The target is an MmcQ-like protein: MDIEQIRDFYLKLDYVSESFPFDDTVLVFKVGSKMFGYIPLDREEPYICLKCDPDRAIDLRAHYDAIEPAYHMNKAHWNGLHLRRGLPRELVLDLVQHSYDLVWRGLTKKERERLKSTASNP

The starting design is a 63-residue minibinder: MTVDEFAEEVIEAVKKAGPKPLEEYLEIFEKLAKKYGVSKKVRAYGLVRLYAYLQDNRPEFFN

The predicted pose of the binder on its target:
Amino acid sequence: MDIEQIRDFYLKLDYVSESFPFDDTVLVFKVGSKMFGYIPLDREEPYICLKCDPDRAIDLRAHYDAIEPAYHMNKAHWNGLHLRRGLPRELVLDLVQHSYDLVWRGLTKKERERLKSTASNP
Amino acid sequence: MTVDEFAEEVIEAVKKAGPKPLEEYLEIFEKLAKKYGVSKKVRAYGLVRLYAYLQDNRPEFFN
């Protein structure tokens, strides 16, 4: 998968926005007010960072050379994915959805209800 | 200084400071960035790490 295909998938998820909140090289994806993924755009090869359940992250890293800790992050919860190193497309999309779901569940009930009421038309 | 080393310095400093408004955590960040003379790239990743930490540990900043 390439970066454009990943961005398309991110933006189809409900309540998702993209921005450059810190500088012009790190593209950040939020659900509501919280970040669930980011893309360093100044790397030599396509690379995305996603939140992950800690036990699942350990298993993924053991099975896929292309999946590693995002070393600048909390290593227990954040993976880096090398998109050109043989990761199955379906796995990449599932991991995007997984990160979204984790962060979505971490929003307050009030914020989730607010988002649903303002974006009720798909 | 590496992205990982800077990110850890930021988080350690924020933890040591205890509960503060968001603006004070950003001041702590900027002091460390200047102290270590970090590149634009390292600085950006430091902010990514800081905000990921804060959204989990200070969710009230993200309402």

The binder's third helix lies across the site, facing the target's F22, M35, Y38, H72 and M73. Its first helix reaches the target's Y71 and H72, and its tail lies against the target's S33 and K34. All structures and outcomes here are computed, with none measured. Each variant is compared with the template, the best design so far.

## Variant 1

How would D to S at position 4 and L to Q at position 47 change engagement with the target?

Prediction: Engagement stays about the same.

In the first helix, D4 rests on the target's Y71 and hydrogen-bonds to the H72 backbone, while S4 only grazes them. In the third, Q47 meets the target's F22 as leucine does. Both replacements appear tolerable, but the template stays.

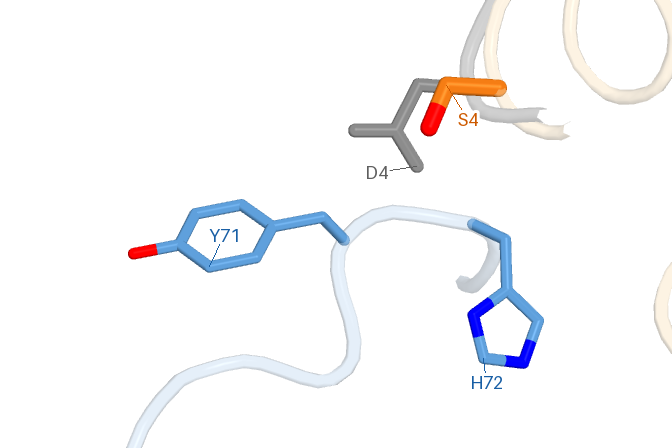
D to S at position 4 beside the target's Y71 and H72, with the old side chain gray, the new orange and target residues blue. In every panel, a dashed line is a polar contact in that particular model; the text goes by what most predictions agree on, which may be fewer bonds.

## Variant 2

Are A to D at position 52 and Q to I at position 55 likely to hurt the interaction?

Prediction: Yes, severely, and no reliable pose emerges.

In the template's third helix, A52 touches the target's W78, and Q55 hydrogen-bonds with K34 and M35. Burying a charge or removing a polar side chain could each be costly, though without a pose this is conjecture.

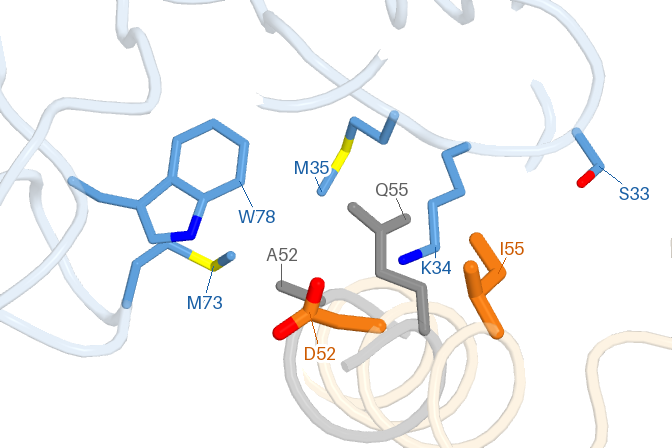
The replacements at 52 (A to D) and 55 (Q to I), with the target's K34, M35 and W78.

## Variant 3

What do D to R at position 4 and D to E at position 56 do to binding?

Prediction: They weaken it.

Third-helix E56 keeps the salt bridge to the target's K51. R4 gives up the H72 backbone bond, but so does serine in variant 1, so that loss alone is an unlikely explanation. The reversed charge or the longer acid may fit poorly.

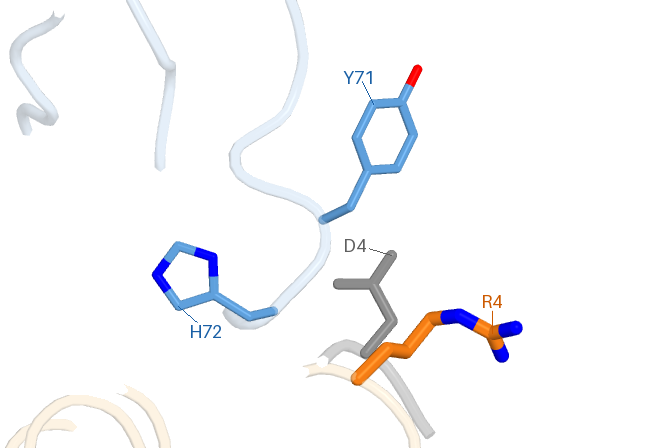
D to R at position 4, near the target's Y71 and H72.

## Variant 4

What consequence do R to N at position 49 and Q to E at position 55 have?

Prediction: Little; binding is about unchanged.

Like arginine, third-helix N49 bonds to the target's H72 backbone and lies against M73, and it also reaches N74. E55 preserves the hydrogen bonds with the target's K34 and M35 but stops packing on M35. Gains and losses may cancel, and neither replacement is kept.

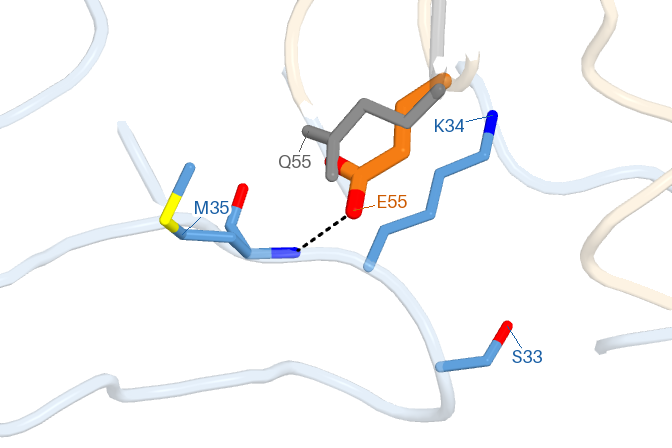
Q to E at position 55, with the target's S33, K34 and M35.

## Variant 5

How would A to L at position 52 and D to Y at position 56 change engagement?

Prediction: It weakens greatly, with no dependable placement of the binder.

Leucine needs more room than alanine beside the target's W78, and tyrosine cannot form a salt bridge with the target's K51. Either could be responsible.

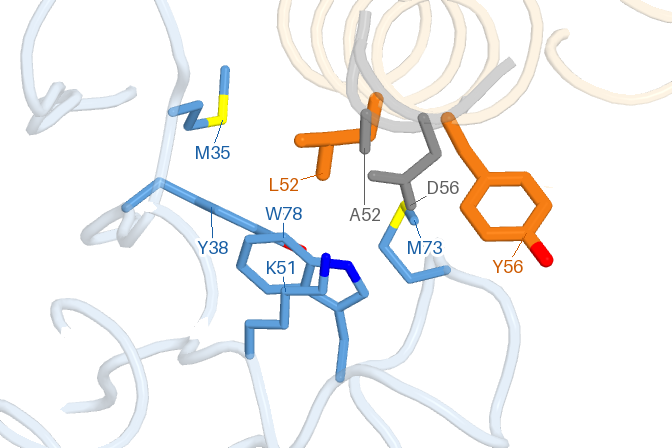
The replacements at 52 (A to L) and 56 (D to Y), near the target's K51 and W78.

## Variant 6

Is A to N at both positions 7 and 44 likely to hurt the interaction?

Prediction: Yes, it likely does.

First-helix N7 bonds to the target's H72 backbone, which the binder's D4 releases. In the third helix, N44 trades alanine's contact with the target's D23 for F22 and a hydrogen bond to T25. Perhaps the new bonds do not repay the cost of stripping water from these amides.

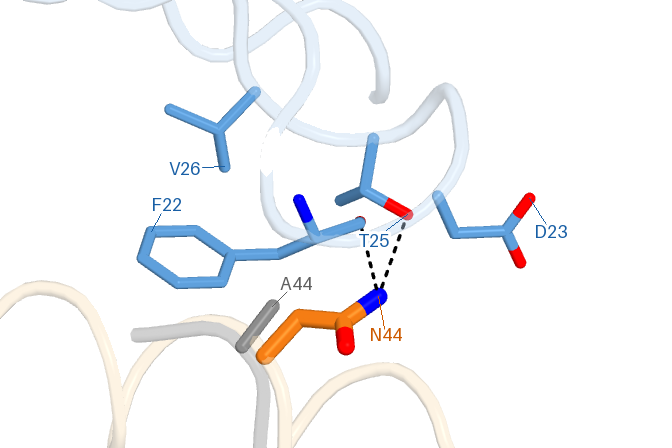
A to N at position 44, among the target's F22, D23 and T25.

## Variant 7

What do R to H at position 49 and Y to G at position 51 do to binding?

Prediction: They weaken it sharply, leaving the pose uncertain.

The template's R49 engages the target's H72 and M73, and its Y51 covers F22. Glycine removes that ring and tends to destabilize helices, though histidine may share the blame.

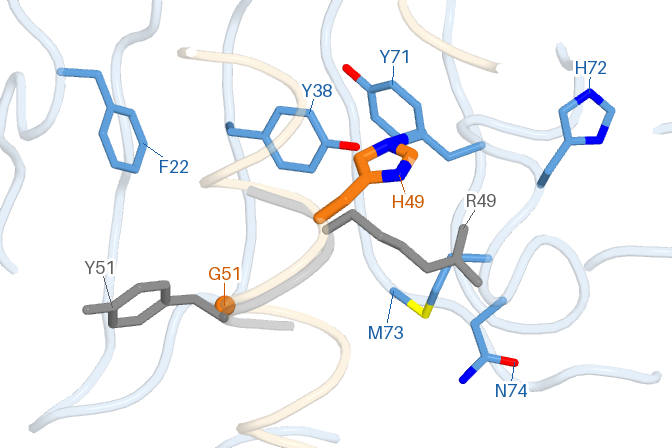
The replacements at 49 (R to H) and 51 (Y to G), with the target's F22, H72 and M73.

## Variant 8

What consequence do V to M at position 48 and N to D at position 63 have?

Prediction: Binding becomes stronger.

In the middle of the third helix, M48 meets the same target residues as valine: F22, M35, Y38 and M73. Its longer, flexible chain may fill this hydrophobic hollow better. At the tail's end, where asparagine only skims the target, D63 settles against the positively charged K110. Either may help, and both enter the template.

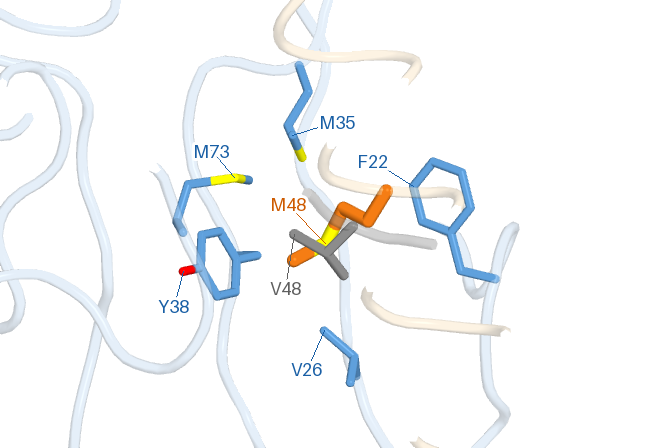
V to M at position 48, surrounded by the target's F22, M35, Y38 and M73.

## Variant 9

How would R to I at position 49 and F to H at position 62 change engagement?

Prediction: They weaken it.

I49 shifts from the target's M73 to H72. In the tail, H62 leaves the target's S33 and K34 to hydrogen-bond with E111. That bond may be poor compensation for the lost packing.

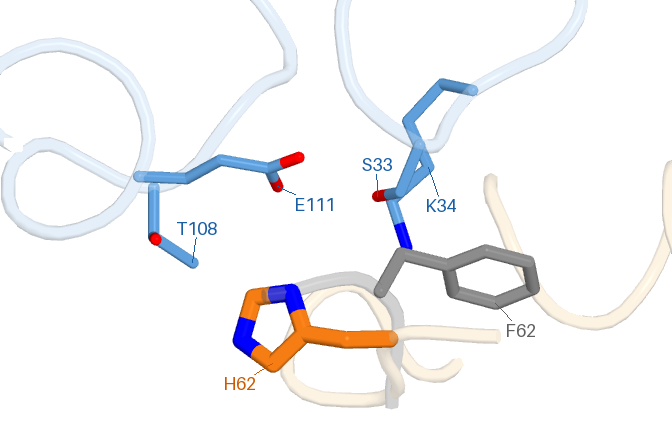
F to H at position 62, with the target's S33, K34 and E111.

## Variant 10

Are Y to W at position 45 and Q to I at position 55 likely to hurt the interaction?

Prediction: Yes, badly.

Third-helix W45 keeps tyrosine's contacts with the target's V26, Y71 and H72 and adds Y38 and P40. I55 still touches the target's K34 but loses the hydrogen bonds with K34 and M35. Suspicion falls on isoleucine, which also appears in variant 2.

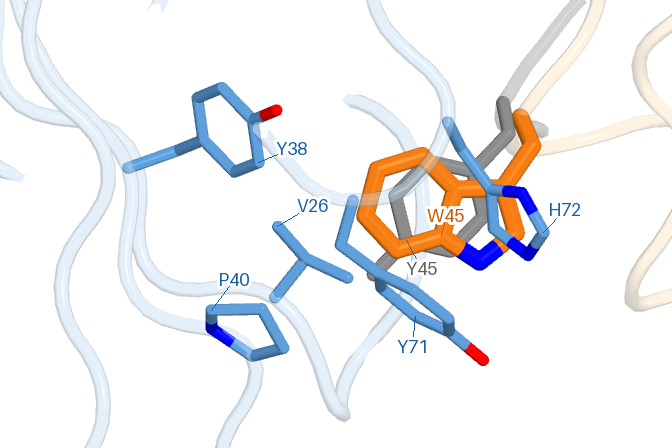
Y to W at position 45, among the target's V26, Y38, P40, Y71 and H72.

## Variant 11

What do Y to W at position 45 and R to N at position 49 do to binding?

Prediction: They strengthen it greatly.

The broader ring of W45 adds the target's Y38 and M73 to tyrosine's contacts. A helical turn away, N49 stays on M73 and restores the H72 backbone bond that arginine lacks in this template. The two may fit this loop jointly, as neither is tested alone. Both are carried forward.

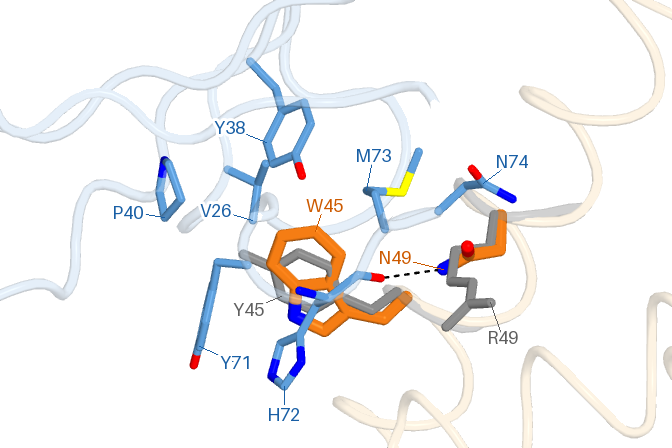
The replacements at 45 (Y to W) and 49 (R to N), with the target's Y38, H72 and M73.

## Variant 12

What consequence do V to R at position 3 and Q to M at position 55 have?

Prediction: Binding becomes much weaker, and no trustworthy pose is found.

Arginine puts a long, charged chain where first-helix V3 touches the target's H72. Methionine lacks glutamine's amide for bonding to the target's M35 backbone. Their effects cannot be separated.

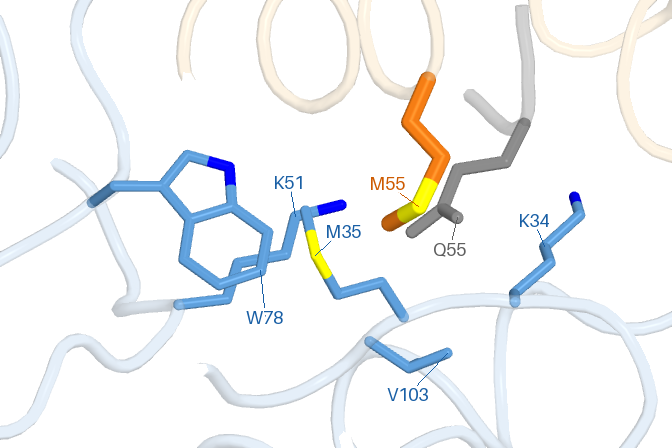
Q to M at position 55, near the target's K34 and M35.

## Variant 13

How would Q to D at position 55 and F to N at position 62 change engagement?

Prediction: Engagement weakens.

D55 holds on to the target's K34 but seems too short to reach M35, as glutamine and glutamate do. N62 keeps contact with the target's S33 but loses K34. Both thus withdraw from the same stretch of the target.

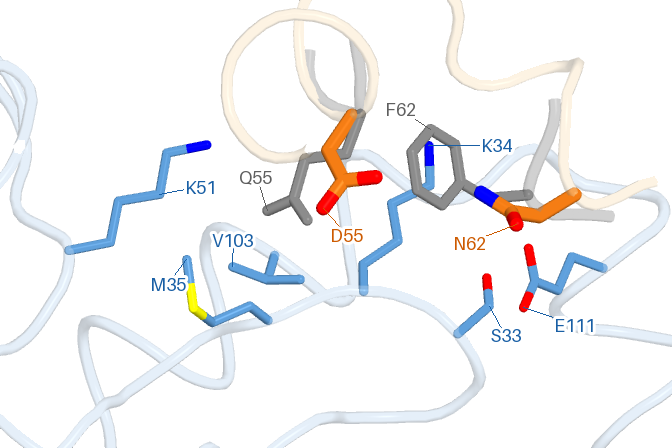
The replacements at 55 (Q to D) and 62 (F to N), along the target's S33, K34 and M35.

## Variant 14

Are A to Y at position 44 and N to R at position 49 likely to hurt the interaction?

Prediction: Yes, considerably.

Y44 adds the target's D23 to alanine's contact with F22, but the binder's Y51 slips off F22. R49 forfeits the H72 backbone bond, and W45 loses the target's M73. The extra bulk may unseat the helix.

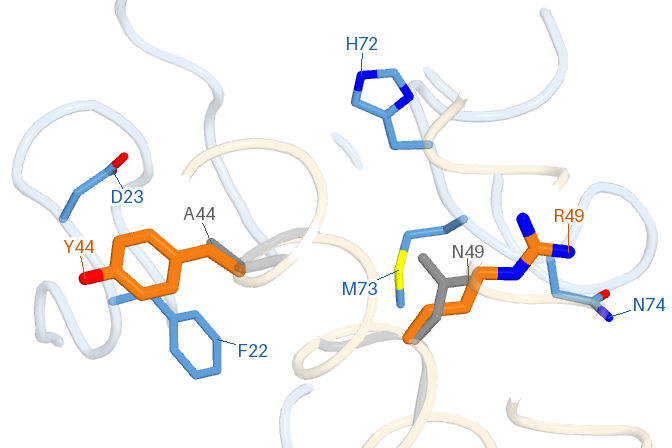
The replacements at 44 (A to Y) and 49 (N to R), with the target's F22, D23, H72 and M73.

## Variant 15

What do D to N at position 4 and A to M at position 44 do to binding?

Prediction: They weaken it.

In this template, D4 forms a salt bridge with the target's K75, which neutral asparagine cannot. M44 touches the target's D23 as well as F22. Lost charge pairing or crowding could explain the decline.

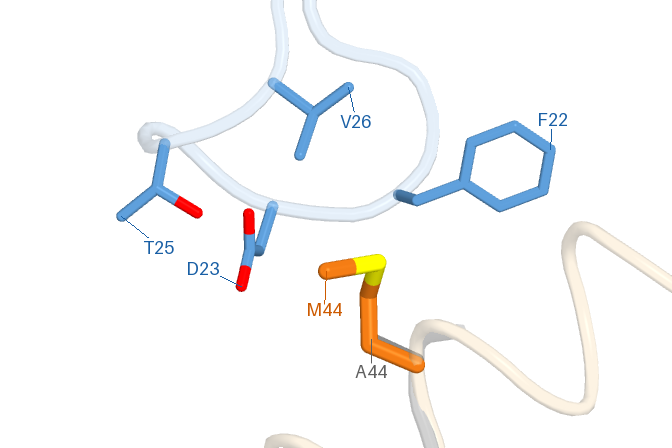
A to M at position 44, beside the target's F22 and D23.

## Variant 16

What consequence do N to S at position 49 and F to Y at position 62 have?

Prediction: Binding becomes far weaker.

Y62 reproduces phenylalanine's contacts. S49 retains the bond to the target's H72 backbone but loses M73, as do the binder's W45 and M48. This suggests that packing around M73 matters alongside the hydrogen bond, although tyrosine's hydroxyl may carry its own cost.

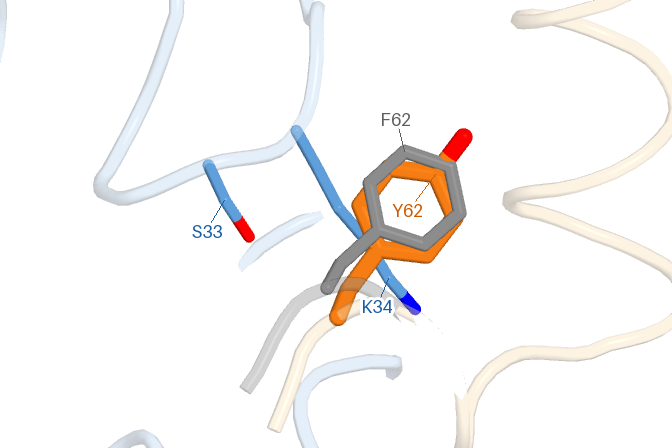
F to Y at position 62, against the target's S33 and K34.

## Variant 17

How would A to L at position 44 and E to L at position 60 change engagement?

Prediction: It weakens markedly.

L44 touches the target's D23 instead of F22. In the tail, L60 only brushes the target's T108, as glutamate does, while P59 and D63 lose their packing on T108 and K110. Crowding at 44 is again plausible, but the contacts do not settle the cause.

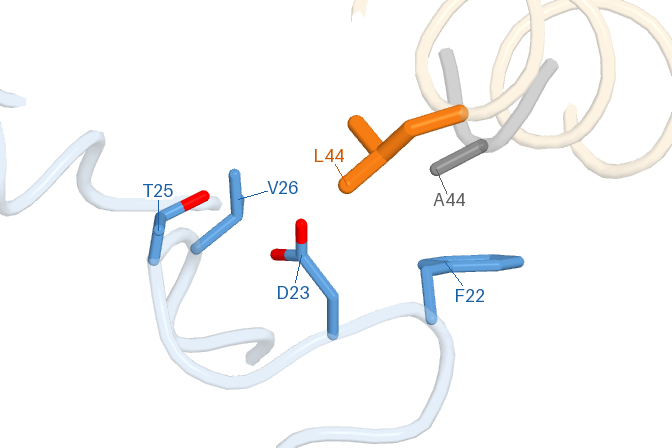
A to L at position 44, near the target's F22 and D23.

## The resulting design

Variant 11 is the best overall, with a confidently modelled interface and much stronger predicted binding than the start. It carries W45, M48, N49 and D63: MTVDEFAEEVIEAVKKAGPKPLEEYLEIFEKLAKKYGVSKKVRAWGLMNLYAYLQDNRPEFFD

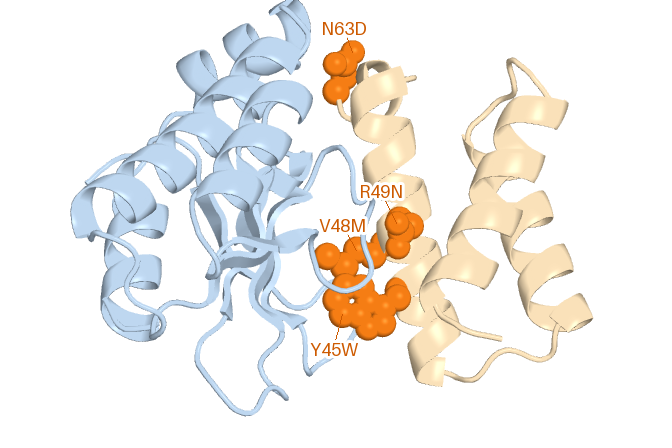
The whole final complex, with the target pale blue, the binder pale orange and the side chains changed from the start as orange spheres.

## What this target wants

Since replacements come in pairs, preferences at single positions are inferences. The predictions favor a third helix with a large aromatic at 45 and a flexible hydrophobic chain at 48, both against the target's Y38 and M73. Beside them, asparagine at 49 bonds to the target's H72 backbone while packing on M73. Position 55 appears to need a polar chain long enough to reach the target's M35 backbone.

Around this core, the favored binder keeps Y51 on the target's F22 and F62 on S33 and K34, with aspartates at 4, 56 and 63 facing the target's K75, K51 and K110. The predictions argue against enlarging the alanines at 44 and 52, putting a hydrophobic or short chain at 55, or replacing the phenylalanine at 62, since every variant doing so fares worse.